Side-chain replacements in a minibinder directed at a YfiR family protein

The target was a bacterial YfiR family protein, with the sequence: MPSLRGIALAGSISVVLATGAFGEQAAPQDILFGIRHIFPAATKIGVVYPPSQQKKAFEFQDLGAKEGYEVLIGAVKKAKQIKEVYNGMYQAGIKVLVLLGTDPVLDKTLPFLIKASRRDFLPVIGSKEEHVKEGLALAMVKSSDGKWYIAVNDKVCRRLAIKFGEKVQPLLRSIAAQ

The starting design was a 70-residue minibinder: QDERKEKARKVKRAFKTYKYYKKEYQKFKKKVGGNGDNSKDKASLKFLKQSYIDSLKYFIELYKEFKKSQ

Predicted structure:
Amino acid sequence: MPSLRGIALAGSISVVLATGAFGEQAAPQDILFGIRHIFPAATKIGVVYPPSQQKKAFEFQDLGAKEGYEVLIGAVKKAKQIKEVYNGMYQAGIKVLVLLGTDPVLDKTLPFLIKASRRDFLPVIGSKEEHVKEGLALAMVKSSDGKWYIAVNDKVCRRLAIKFGEKVQPLLRSIAAQ
Amino acid sequence: QDERKEKARKVKRAFKTYKYYKKEYQKFKKKVGGNGDNSKDKASLKFLKQSYIDSLKYFIELYKEFKKSQ
């Protein structure tokens, strides 16, 4: 019955592609580890999420609380809502903003977030390398082998005076931007 | 047993988060009463109100799930 082995291999390839190894965001615990060693003085984190990620956003908030973070979460259903959410979180004193998930609505928020981040000196962590290429400071993502890394825009990180702790140095990957 | 304790911890933290947003919303609403017509204050008020509502809904869902596990 050799045909079953061929079917299993095709199924294995499909499972890898379905898990979204390309552009998949790092797990919440890895994001918090990164924040700990990049922004050690930060205790208040903003998280922007699309409606499809609401459960994960609250789970991120709960995980962050267990690690001593105050995590503010804000839904963005339409890109124009980013202004209200960002301004509210910024006024509340967040020190870093996380984009949760890879929903296209978040891609549409980038023109505002890139500008606001540089104006307010507030780092924004994207969910995929494309966000860094477009002008966000960094993103915490998984490679195809499931290991996570930190994509960085060197120019933006210098502008925001971002310093990377020793424990995250092996995870850094500079991304060629515009 | 450990699963039930973790659910109780989540409920307790969700309640704390709800109380935080309720307090911050009420405080900010009072602060910007007749003076709340600038765009940043309006944005902050809308954010806090929505966060208060969403955190309450989430707390209620976790509480119901915890009660079912007993």

All structures and binding effects described here were predicted by computation, and none was measured.

The first mutant combined D41E, A43R and Y58I in the binder's second helix, and its predicted binding was weaker than that of the starting design, which remained the reference. Originally, A43 lay against target E84, Y58 against target F58, and D41 grazed target Q91. The mutant could not be placed on the target with confidence, so its contacts offered no explanation.

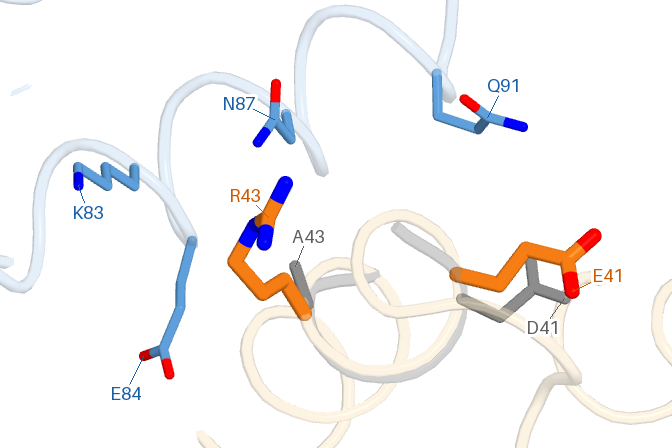
A43R and D41E near target K83, E84, N87 and Q91, with old side chains in gray, new ones in orange and target residues in blue. Here and below, any dashes link polar atoms that lie close in one sampled model; the discussion ignores those that don't recur across predictions.

The mutant carrying E6D, Y21K and F47P was predicted to bind far worse, and it too lacked a reliable pose. In the reference, E6 formed a salt bridge with target K66, Y21 rested on target L72, and F47 covered target L72, G88 and M89. Removing two aromatic rings from this nonpolar patch was a plausible cause, as was putting proline into a helix.

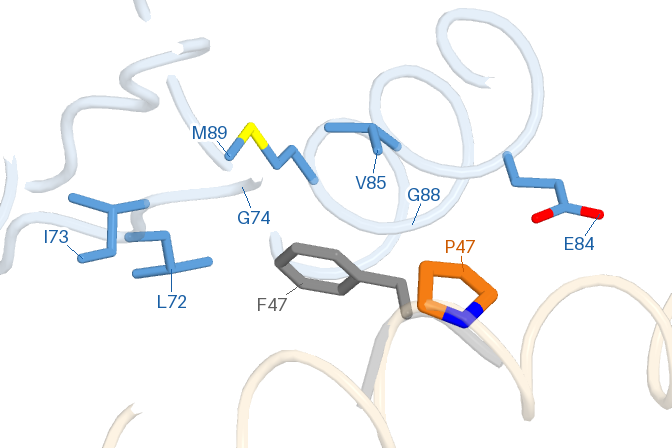
F47P, laid onto the reference pose, beside target L72, G88 and M89.

With S44I, K46A and L56K, predicted affinity roughly matched that of the reference, which was retained. Position 44 exchanged a hydrogen bond to target Q91 for packing against G88 and Q91. Shortening K46 removed its salt bridge with target E84, while position 56 made no lasting contact in either form. Either the salt bridge mattered little or gains elsewhere offset its loss.

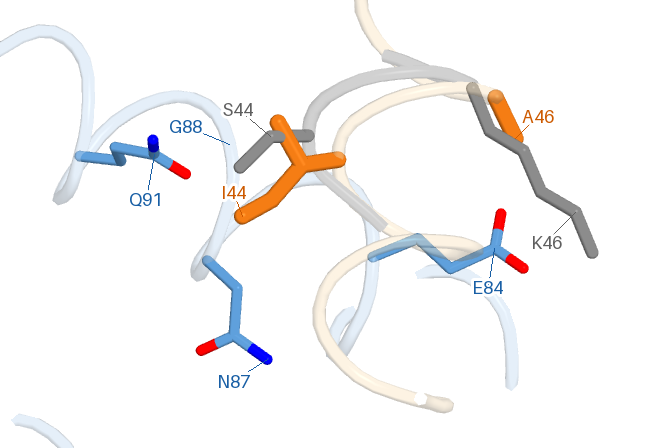
S44I and K46A beside target E84, G88 and Q91.

The pair S44I and F47Y appeared favorable to binding in the prediction, and this mutant became the reference. I44 again lay against target G88 and Q91. Y47 kept the contacts with target G88 and M89, traded L72 for V85, and formed a hydrogen bond to the backbone of I73, as did binder Y21. Tyrosine plausibly suited the site because its ring could cover nonpolar surface while its hydroxyl reached a strand backbone, although its effect was not isolated.

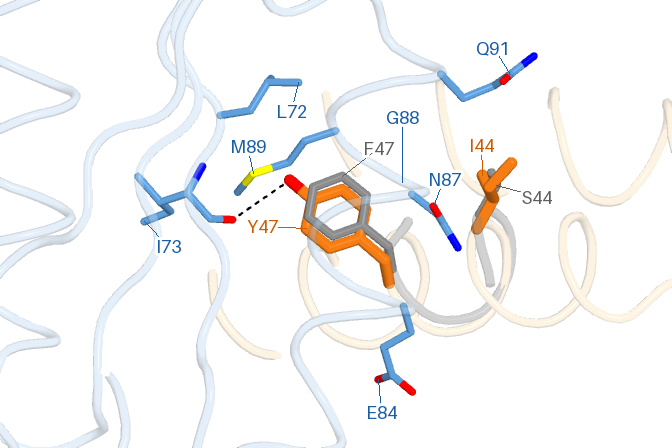
F47Y and S44I among target L72, I73, G88, M89 and Q91.

For the mutant with K40Y, I44R and Y58F, computed binding was weaker than that of the reference. It altered two residues near target Q91 and removed the hydroxyl from the ring lying on target F58. A long, charged arginine may have fitted poorly against target G88, but no dependable pose was available to support this.

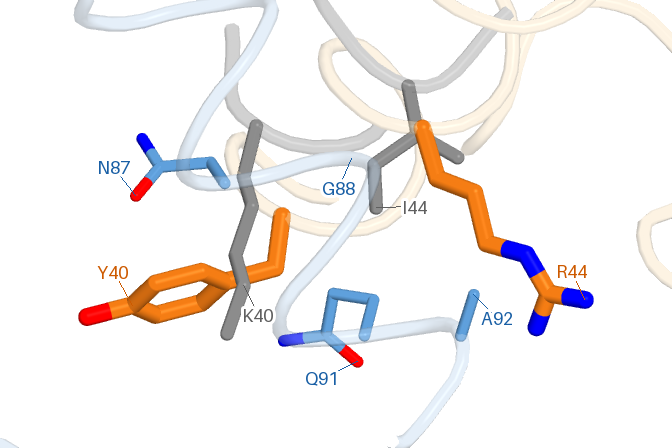
I44R and K40Y near target N87, G88 and Q91.

The K40E, I44V and Y47F mutant was predicted to bind worse than the reference. E40 made closer contact with target Q91, but the smaller V44 no longer reached G88. F47 lost the hydrogen bond to target I73 and the packing on V85 and G88, keeping only M89. This thinner coverage could account for the decline and was consistent with a useful role for the tyrosine hydroxyl.

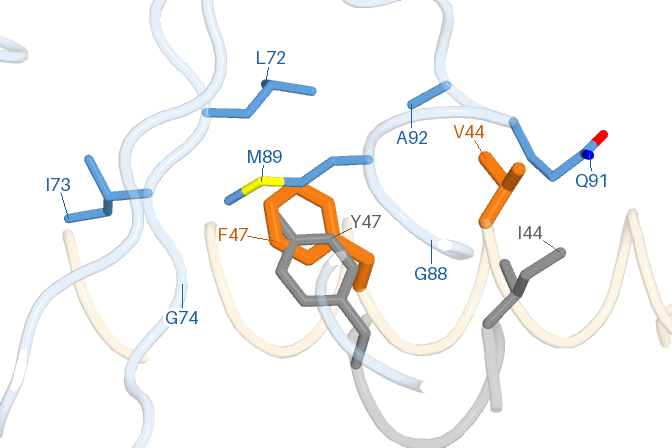
Y47F and I44V near target I73, G88, M89 and Q91.

With R13Y, A43H and I44S, predicted affinity increased greatly, and all three replacements passed into the new reference. In the first helix, Y13 gave up the arginine's salt bridge with target D62 but spread across Q61, D62 and A65. Where A43 had touched only target E84, H43 packed against K83, E84 and N87 and hydrogen-bonded to N87. S44 recovered its hydrogen bond to target Q91, while binder K46 lost its salt bridge with E84. Broader contact by two rings, each on a different target helix, seemed to outweigh the lost charge pairs.

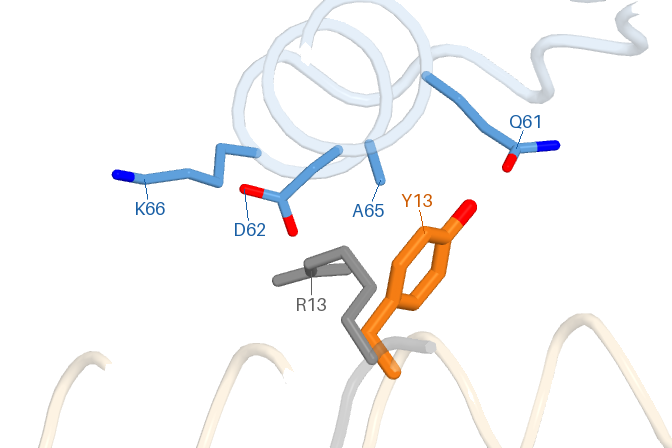
R13Y beside target Q61, D62, A65 and K66.

Introducing Y13R and S44I was predicted to be unfavorable to binding. R13 touched only target D62, relinquishing Q61 and A65, whereas I44 replaced the serine's hydrogen bond with packing on target N87, G88 and Q91. Since isoleucine had been tolerated there earlier, the missing ring at position 13 was the likelier cause.

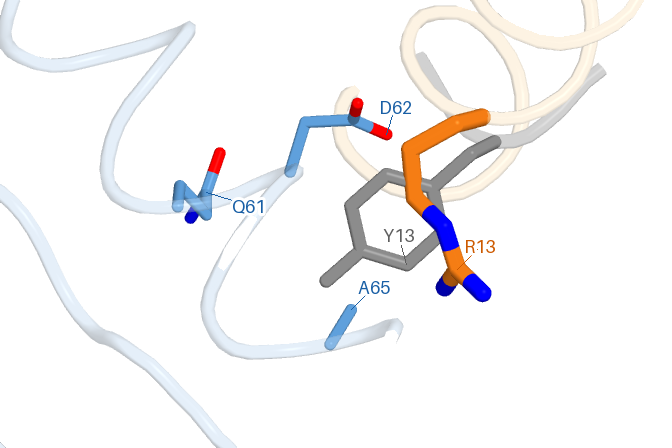
Y13R beside target Q61, D62 and A65.

The mutant with R9Y and Y13K had predicted binding on par with that of the reference, and was not adopted. R9 had formed a salt bridge with target D62 while lying close to the like-charged K66. Now Y9 packed against and hydrogen-bonded to D62, and K13 supplied the salt bridge. Binder K10 also paired with target E59, and binder T17 met target F58 and Q61, although E6 lost its link to K66. The ring and the positive charge could apparently trade places, one helical turn apart.

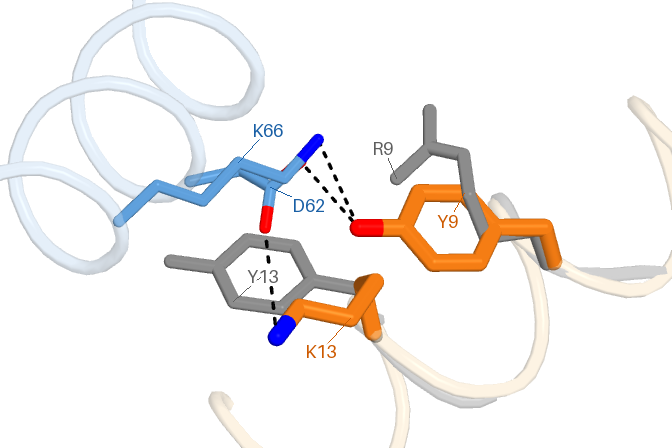
R9Y and Y13K near target D62 and K66, with the old binder laid onto the new pose.

The Q50H and L56K mutant was computed to bind less well than the reference. Neither position had contacted the target consistently, and K56 still did not, whereas H50 gained a hydrogen bond to target E84. The contacts did not explain the outcome, but an added hydrogen bond evidently did not guarantee improvement.

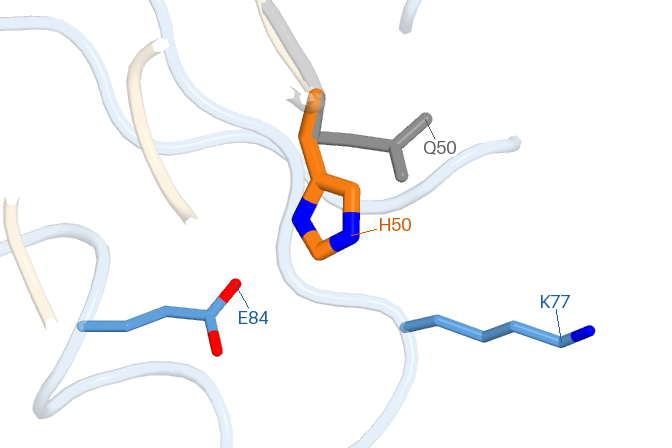
Q50H near target K77 and E84.

With Y13R, I53K and K57E, predicted affinity decreased relative to the reference. R13 formed a salt bridge with target D62 but lacked the tyrosine's packing on Q61 and A65. Positions 53 and 57 stayed clear of the target, so the result again pointed to the lost ring, although effects on the binder's own fold could not be excluded.

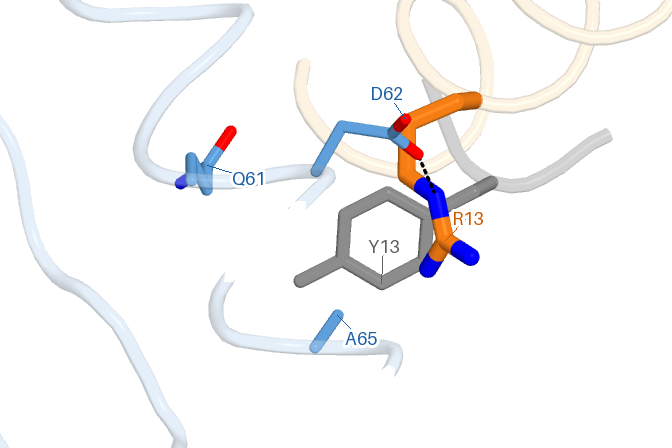
Y13R near target Q61, D62 and A65.

The combination of Y13R, Q50H and Y58F likewise appeared unfavorable in the prediction. R13 again engaged only target D62, and binder E6 lost its salt bridge with K66. H50 hydrogen-bonded to target E84, and the new phenylalanine reached target Q54 and K55 as well as F58, but these gains apparently did not compensate.

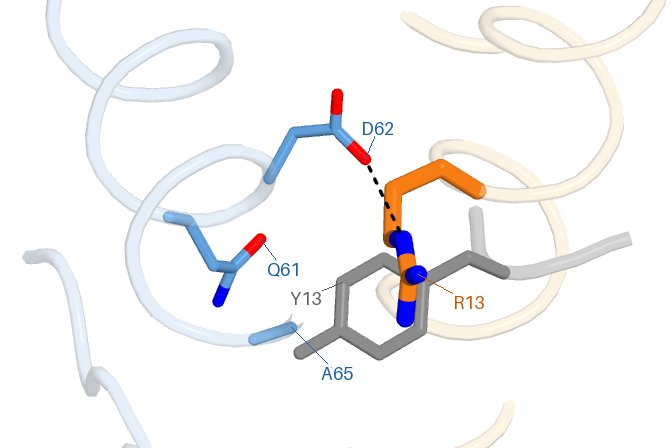
Y13R alongside target Q61, D62 and A65.

For the H43A and Y58F mutant, modelled binding was far weaker than that of the reference. A43 retained only target E84, losing K83 and both the packing and the hydrogen bond at N87, and the return of binder K46's salt bridge did not rescue it. The phenylalanine still lay on target F58. Because Y58F had accompanied smaller declines before, loss of the histidine was the more likely cause.

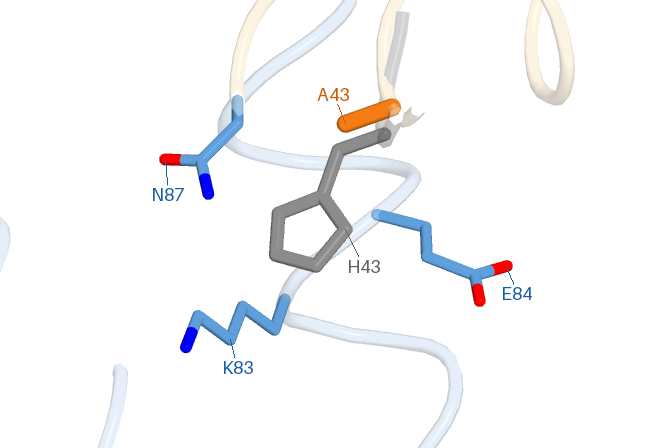
H43A beside target K83, E84 and N87.

The R9S and Y21F mutant was predicted to bind far worse, and its placement was uncertain. Serine removed the charge with which R9 had paired with target D62. Phenylalanine kept a ring at position 21, which had rested on target L72, but lacked the hydroxyl for bonding to the I73 backbone. Either loss could have contributed.

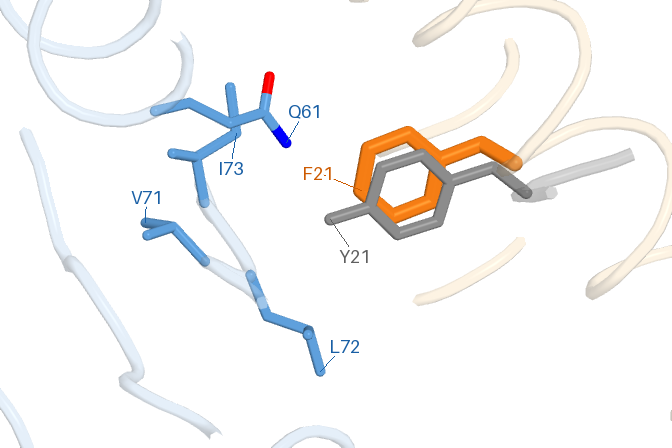
Y21F near target V71, L72 and I73.

With K10A, Y13N and Y58I, predicted affinity fell sharply, and no trustworthy pose emerged. K10 had only brushed target D62, whereas Y13 had covered Q61, D62 and A65, and Y58 had rested on target F58. Removing both rings probably stripped much of the packing along this target helix.

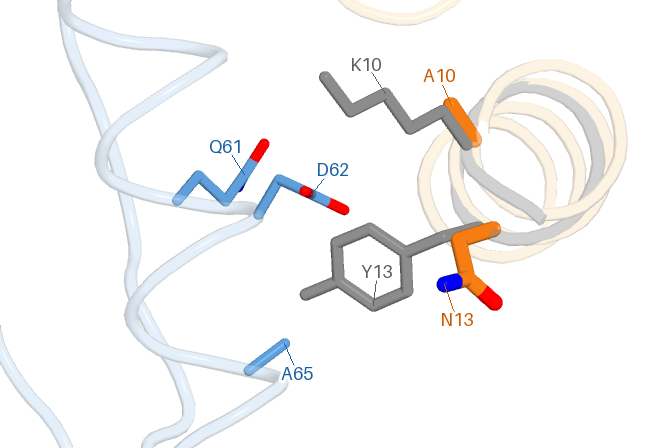
Y13N and K10A, laid onto the reference pose, near target Q61, D62 and A65.

The best design overall was therefore the seventh mutant, which differed from the start by R13Y, A43H and F47Y. It had a confidently modelled interface and far stronger predicted binding than the starting design: QDERKEKARKVKYAFKTYKYYKKEYQKFKKKVGGNGDNSKDKHSLKYLKQSYIDSLKYFIELYKEFKKSQ

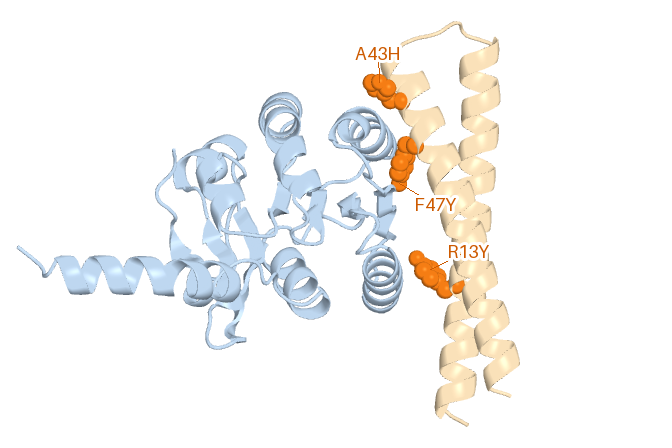
The final complex, with the target in pale blue, the binder in pale orange and side chains that differ from the start as orange spheres.

Taken together, the predictions favored rings at the main contact positions, though every mutant combined several replacements and individual roles remained inferences. At binder position 43 they favored histidine, covering target K83, E84 and N87. At positions 21 and 47 they favored tyrosines, which packed on nonpolar target residues while bonding to the I73 backbone. Near target D62 they favored one tyrosine and one positive residue, either Y13 with R9 or Y9 with K13. Y58 was best left against target F58, while position 44 accepted serine or isoleucine.

The predictions argued against trading these rings for small, aliphatic or charged residues without compensation, removing the hydroxyls at positions 21 and 47, or placing proline at 47. Extra polar contacts with target E84 brought no evident benefit, and neither did new charges at the non-contacting positions 53, 56 and 57.